# Nanobody variants against a ribonuclease P protein

The starting design is a 119-residue nanobody that rests its CDR2 and CDR3 loops on a largely helical face of the ribonuclease P protein component from the Nitrospinae/Tectomicrobia group. All structures and binding changes are computed, not measured.

Target: MRIRRGAEFALVLRKGRKRGNPLFTLHILRTEGAAVRLGVIASRGAGGAVQRNRAKRLLREAFRRLRPGLPPGLDMVAVAKRPLAEAGLSDVEGALRDALDRSGR

Starting design: EVQLVESGGGLVQPGGSLTLSCAASGSSVSRYTMAWYRQAPGKKRELVAGILPTGVPWYMDSVKGRFTISRDNAKNSVYLQMNSLRAEDTAVYYCAAWGTGEGVFRRYWGQGTLVTVSS

Predicted complex (target, then binder):
């Protein structure tokens, strides 16, 4: 489940709670709907085109693995950092879980 | 459990060099992402450089080209070579270990070592 509109990205970045780690920064916004959605931003700071695409894929796969256990009504934006494309999926999933745990339940 | 101890901080002139060391004990850090952070007085702790378990390093723009991170898994240690030091590099430097080593996600921090860049 993906955030696709620029205005939705901007809202989460502006109003969401921010949680950082060495691989990415996660912005988390509670919403009124039932959807649990992730947007991924991978700019040139996250690498070249291949690296940026791999970073997006890793975050989306980690999110897919975690999504069944998440409460409804979450919009999230992950902003990739340079090393993400080279990280193992288990570390990406662990980082995502840790960021969500720190944001409250 | 992992304990991290930084060393090698000190007073250095602008343009000078220092090597920071981070010795890990308790468990191997070979599966962890290792990173150096720094905190200047009155500022938030910030990432400086990191190195993945695979040995792939990365650097923040402010230190790229001047700092080199490396790891030696046989010595359970991580290093930060700092060249062309500037006054703005003055901070307490912290070693960190991060990842899912031993199957569980963990974060460890050292106690820090002070680097002062001054005439």
């Amino acid at each position: 489940m993906r955030i696709r509109r620029g205005a939705e990205f901007a809202l989460v970045l502006r109003k969401g709670r921010k949680r950082g780690n060495p691989l990415f920064t996660l912005h988390i916004l509670r919403t009124e709907g039932a959807a649990v959605r992730l947007g991924v931003i991978a700019s040139r700071g996250a690498g070249g085109a291949v690296q940026r695409n791999r970073a997006k894929r890793l975050l989306r796969e980690a999110f897919r693995r975690l999504r069944p256990g998440l409460p409804p009504g979450l919009d999230m934006v992950a902003v990739a950092k340079r090393p993400l494309a080279e990280a193992g999926l288990s570390d990406v999933e662990g980082a995502l879980r840790d960021a969500l745990d720190r944001s409250g339940r | 459990e992992v304990q991290l101890v930084e060393s090698g901080g000190g007073l250095v002139q602008p343009g000078g060099s220092l090597t920071l060391s981070c010795a890990a004990s308790g468990s191997s850090v070979s599966r962890y992402t290792m990173a150096w952070y720094r905190q200047a007085p009155g500022k938030k702790r910030e990432l400086v450089a990191g190195i993945l378990p695979t040995g792939v390093p990365w650097y923040m723009d402010s230190v790229k080209g001047r700092f080199t991170i490396s790891r030696d898994n046989a010595k359970n240690s991580v290093y930060l070579q700092m060249n062309s030091l500037r006054a703005e590099d003055t901070a307490v430097y912290y070693c960190a270990a991060w990842g899912t080593g031993e199957g569980v996600f963990r974060r460890y921090w050292g106690q820090g070592t002070l680097v002062t860049v001054s005439s």

Numbering is sequential along each chain and follows no antibody scheme. In CDR2, Leu52, Val56 and Trp58 together cover target Pro22, Pro83 and Glu86. In CDR3, Trp98 lies against target Asn21 and Pro22, Thr100 hydrogen-bonds to target Ser90 and Asp91, and Phe105 and Arg107 meet the helix bearing target Asp98. Every mutation is made in the binder, on the best design so far, called the working design.

Mutant 1 changes Thr54 to Lys, Pro57 to Phe and Phe105 to Tyr. Of the old residues, only Phe105 makes steady contact, with target Gly94, Ala95 and Asp98. Applied together, the mutations are predicted to favor binding strongly, and this becomes the working design. Tyr105 keeps the same partners, Phe57 grazes target Arg82 and Pro83, and Lys54 has no lasting contact. Binder Thr33 and Leu47 also settle against target Pro22, while binder Thr100 loses its bond to target Ser90. No single mutation can be credited.

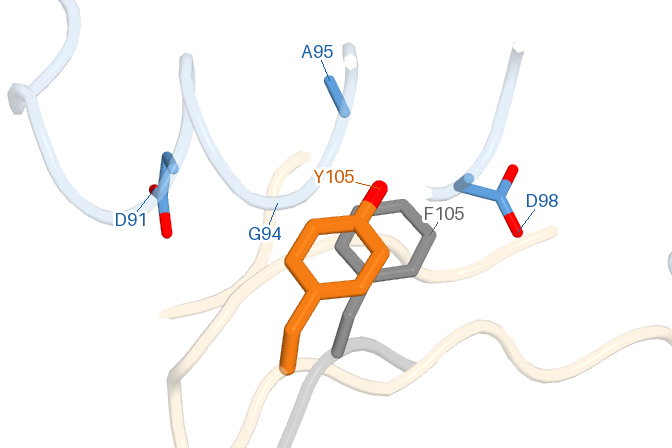
Phe105 to Tyr, with the old side chain gray, the new one orange, and target Asp91, Gly94, Ala95 and Asp98 blue. The close-ups each come from a single predicted structure, whose polar contacts are dashed; the description keeps to bonds found in a majority of the models.

Mutant 2 changes Leu52 to Gly and Gly99 to Asp. Leu52 nestles among target Leu23, Pro83, Glu86 and Ala87, while Gly99 brushes target Asp91. Carrying both mutations, the nanobody probably binds far more weakly than the working design. It has no reliable placement. Lost hydrophobic packing and repulsion from target Asp91 could each contribute.

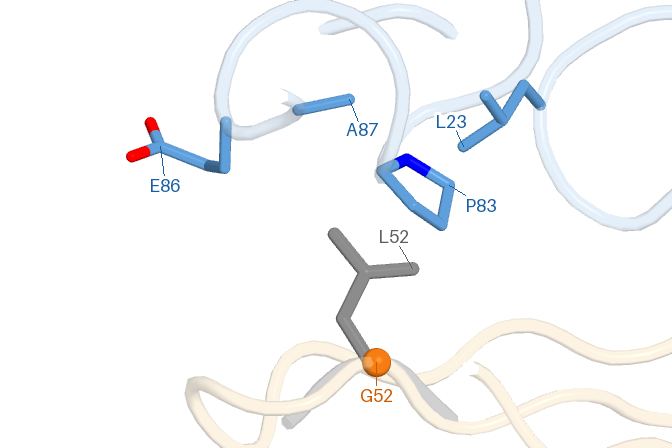
Leu52 to Gly, overlaid on the earlier pose, with target Leu23, Pro83, Glu86 and Ala87.

Mutant 3 changes Trp58 to Gln, replacing a ring that rests on target Lys81 and Pro83. Against the working design, it is predicted to bind much more weakly. No dependable pose emerges, suggesting that a flexible amide cannot replace a broad aromatic face against proline.

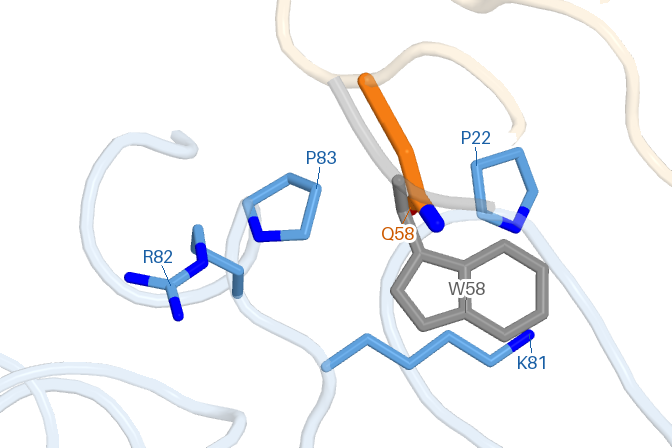
Trp58 to Gln, with target Pro22, Lys81, Arg82 and Pro83.

Mutant 4 changes Gly99 to Asn, at the edge of target Asp91. Once this is done, the binder is expected to grip far more loosely. The Asn99 backbone hydrogen-bonds to target Ser90, but in a different pose. The original fit may need glycine's small size or backbone freedom.

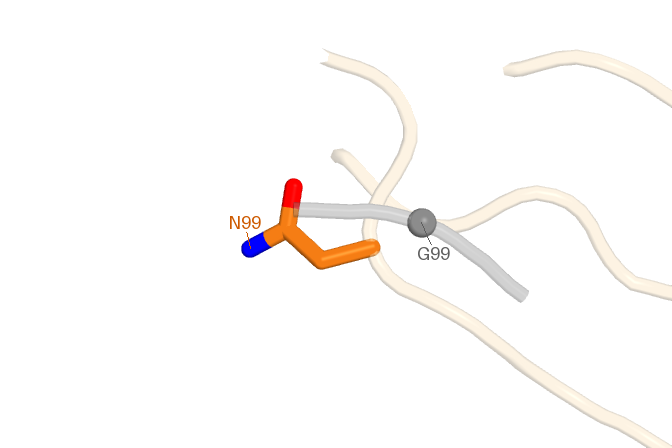
Gly99 to Asn, with the old binder overlaid on the new pose.

Mutant 5 changes Arg107 to Ala, where arginine forms a salt bridge with target Asp98. With alanine in place, the modelled binder holds more loosely. Ala107 has no steady partner, and binder Thr100 loses its backbone bond to target Asp91. A polar link to target Asp98 may help brace CDR3.

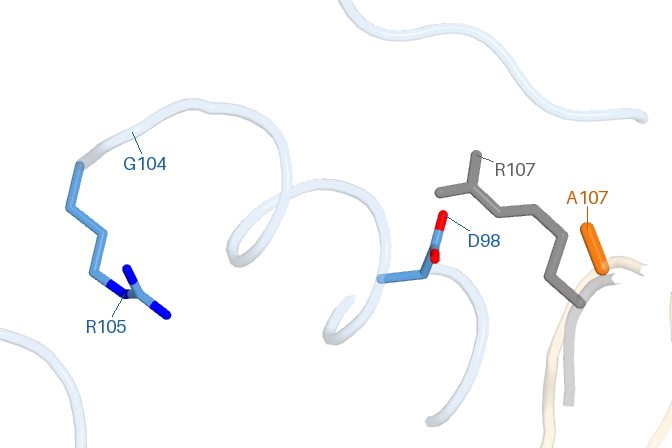
Arg107 to Ala, with target Asp98, Gly104 and Arg105.

Mutant 6 changes Trp98 to Arg and Arg107 to Tyr. The tryptophan covers target Asn21 and Pro22, and the old arginine pairs with target Asp98. Applied to the working design, the pair is predicted to disfavor binding heavily. No convincing pose remains, perhaps because two CDR3 contacts are disturbed together.

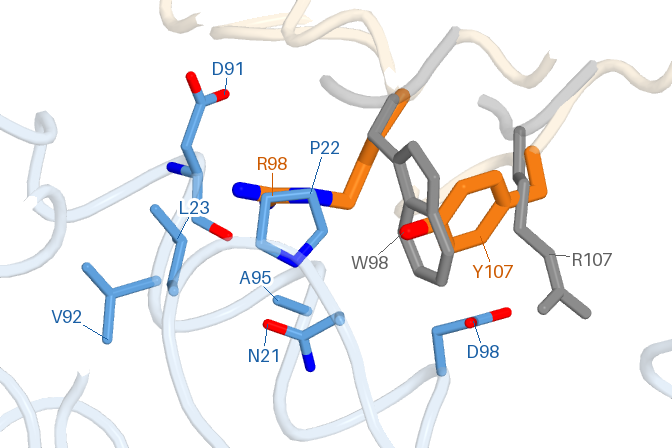
Trp98 to Arg and Arg107 to Tyr, overlaid on the earlier pose, with target Asn21, Pro22 and Asp98.

Mutant 7 changes Val56 to Lys, Trp58 to Glu and Arg107 to Gln. The first two positions span target Lys81, Pro83 and Glu86, and the third reaches target Asp98. Carrying all three, the nanobody is probably a much weaker binder. Its placement is uncertain, and mutant 3 suggests that losing the tryptophan could suffice.

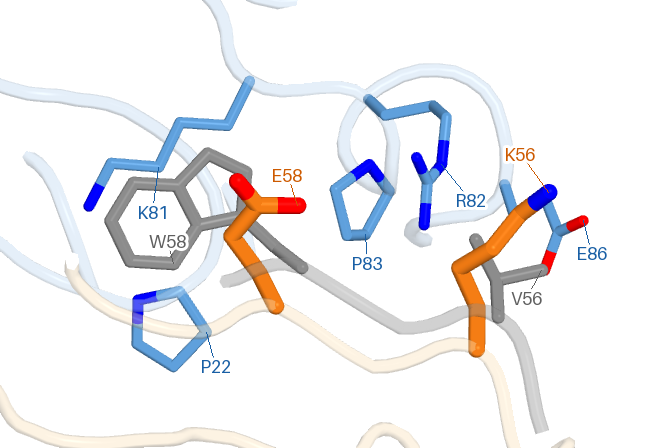
Trp58 to Glu and Val56 to Lys, with target Lys81, Arg82, Pro83 and Glu86.

Mutant 8 changes Tyr105 to Arg and Arg107 to Trp, both on the helix around target Asp98. Relative to the working design, computed binding is far weaker. No pose is well defined. Reversing the aromatic and basic positions plausibly sacrifices both helix packing and the polar link.

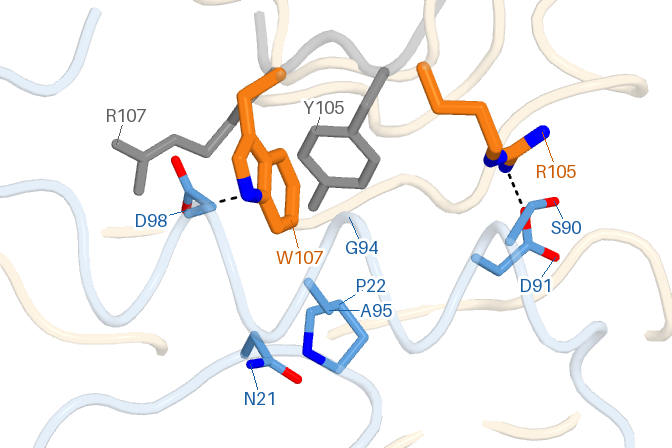
Tyr105 to Arg and Arg107 to Trp, with target Asp91, Gly94, Ala95 and Asp98.

Mutant 9 changes Phe57 to Pro and Gly101 to Val. Phe57 skims target Arg82 and Pro83, while Gly101 has no steady contact. Once both are made, the predicted grip is much looser, with no settled pose. The sparse contacts do not explain this, although both new residues could restrict loop shape.

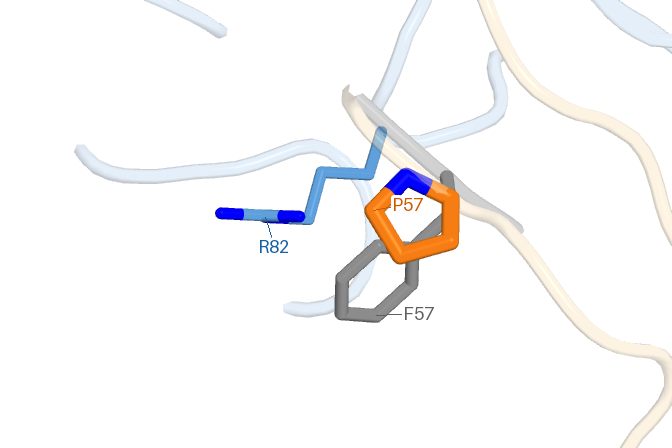
Phe57 to Pro, overlaid on the earlier pose, with target Arg82.

Mutant 10 changes Phe57 to Leu, at the same glancing contact. With leucine in place, the nanobody is expected to bind about as before, and the mutation is not kept. Leu57 only brushes target Pro83, so the ring appears dispensable.

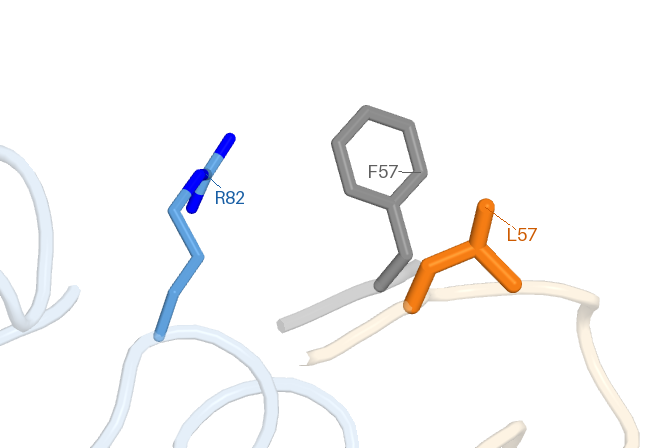
Phe57 to Leu, with target Arg82.

Mutant 11 changes Leu52 to Asn, amid target Leu23, Pro83, Glu86 and Ala87. Applied alone, this sharply disfavors predicted binding and leaves no trustworthy pose. Asparagine is roughly leucine's shape but polar, so the patch likely needs hydrophobic bulk.

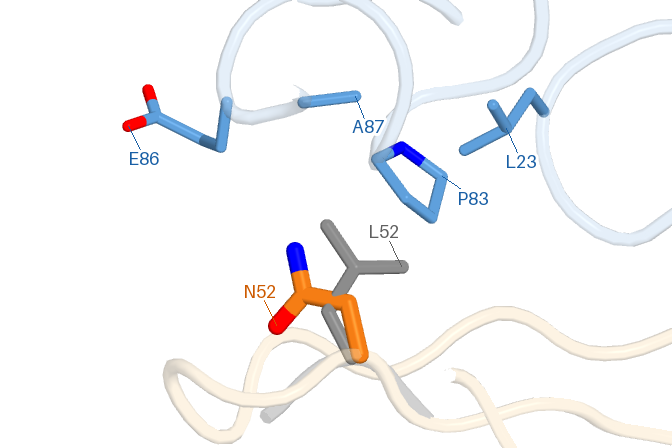
Leu52 to Asn, overlaid on the earlier pose, with target Leu23, Pro83, Glu86 and Ala87.

Mutant 12 changes Trp98 to Asn and Tyr105 to Gln. The rings lie on target Asn21 and Pro22 and around target Gly94, respectively. Carrying two amides instead, the nanobody probably binds far more weakly. It cannot be placed reliably, possibly through lost ring packing at either site.

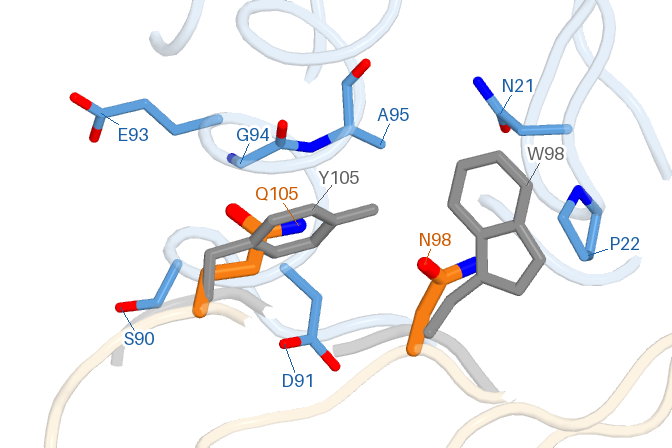
Trp98 to Asn and Tyr105 to Gln, overlaid on the earlier pose, with target Asn21, Pro22, Gly94 and Ala95.

Mutant 13 changes Arg107 to Leu, at the salt bridge to target Asp98. Compared with the working design, still mutant 1, it is predicted to bind much more weakly. No clear pose results. Like alanine, leucine offers the carboxylate no side-chain hydrogen bond, which may underlie both losses.

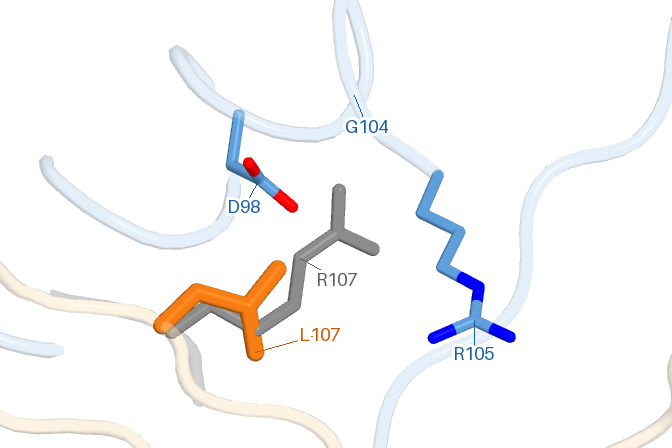
Arg107 to Leu, overlaid on the earlier pose, with target Asp98, Gly104 and Arg105.

Mutant 14 changes Phe57 to Arg and Trp98 to His. Phe57 grazes target Arg82 and Pro83, and Trp98 covers target Asn21 and Pro22. Once both are made, the binder is expected to grip more tightly, and it becomes the working design. Arg57 remains peripheral and His98 keeps a ring on target Pro22. Binder Thr100 regains its hydrogen bond to target Ser90, and binder Arg107 now meets target Arg102. A smaller ring may let CDR3 seat better, but neither mutation is tested alone.

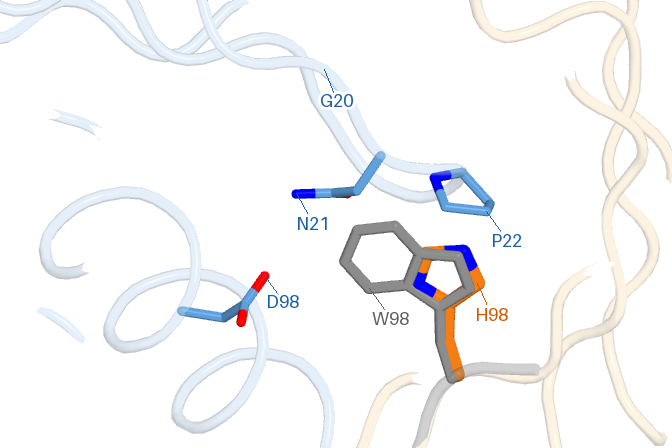
Trp98 to His, with target Gly20, Asn21, Pro22 and Asp98.

Mutant 15 changes Arg107 to Asn. The arginine pairs with target Asp98 but also lies against the like-charged target Arg102. With asparagine in place, modelled binding is tighter, and the mutation is carried forward. Asn107 hydrogen-bonds to target Asp98, and binder Tyr105 extends onto target Asp91. The neutral amide likely preserves the polar link while relieving repulsion.

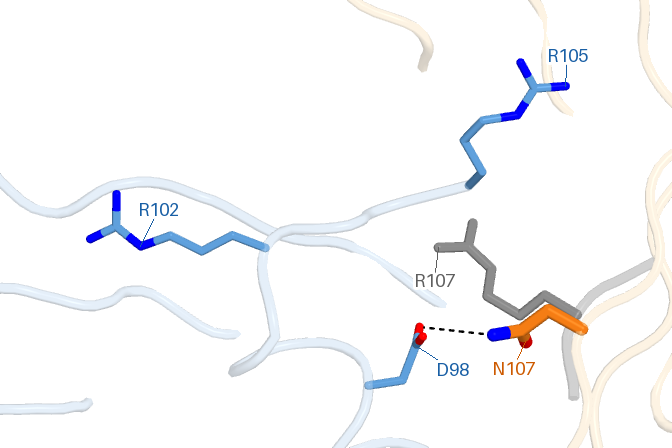
Arg107 to Asn, with target Asp98, Arg102 and Arg105.

Mutant 16 changes Trp58 to Phe, Thr100 to Asn and Asn107 to His. Trp58 covers target Lys81 and Pro83, Thr100 bonds to target Ser90 and Asp91, and Asn107 bonds to target Asp98. Applied to the working design, the set is predicted to disfavor binding strongly. Asn100 and His107 still form hydrogen bonds, but the backbone bond to target Asp91 is gone and Phe58 reaches only target Pro83. The pose shifts, and binder Leu47 leaves target Asn21 and Pro22. Reduced packing may be responsible, though the three effects cannot be separated.

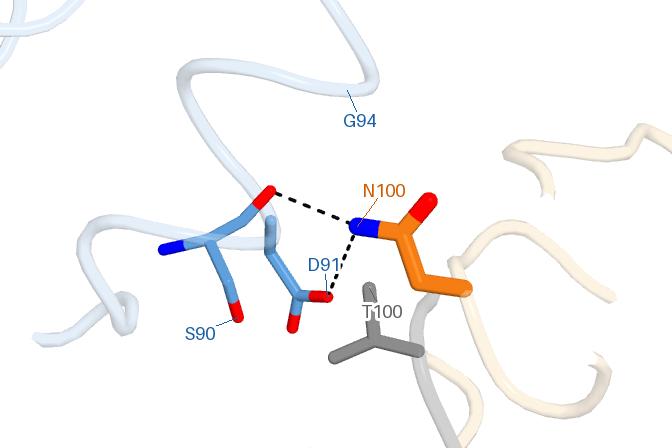
Thr100 to Asn, with target Ser90, Asp91 and Gly94.

The best design overall is mutant 15, which has a confidently modelled interface and is predicted to bind far better than the start. It carries Thr54 to Lys, Pro57 to Arg, Trp98 to His, Phe105 to Tyr and Arg107 to Asn.

Final design: EVQLVESGGGLVQPGGSLTLSCAASGSSVSRYTMAWYRQAPGKKRELVAGILPKGVRWYMDSVKGRFTISRDNAKNSVYLQMNSLRAEDTAVYYCAAHGTGEGVYRNYWGQGTLVTVSS

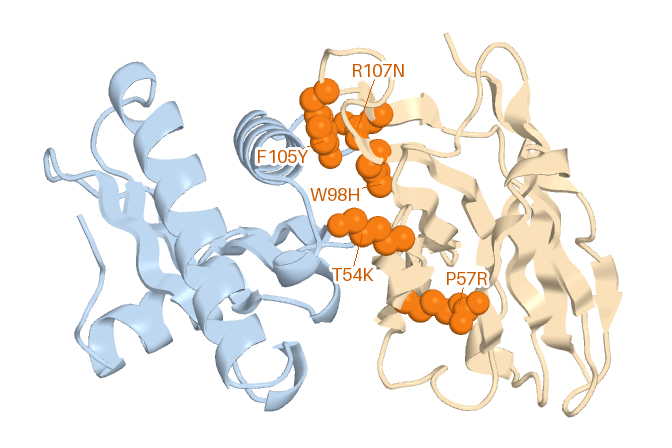
The final complex, with the target pale blue, the binder pale orange and side chains that differ from the start as orange spheres.

In CDR2, the predictions favor hydrophobic cover around target Pro83, chiefly from Leu52 and the broad ring of Trp58, with Val56 alongside. Binder position 57 accepts several side chains. In CDR3, they favor glycine at 99 and a neutral hydrogen-bond donor, Asn107, that engages target Asp98 without repelling target Arg102. On evidence from combined mutations only, they also favor a compact ring at binder position 98 against target Pro22, Thr100 bonded to target Ser90 and Asp91, and Tyr105 along the helix. They argue against small or polar replacements at binder positions 52 and 58, a larger residue at 99, and a nonpolar side chain at 107.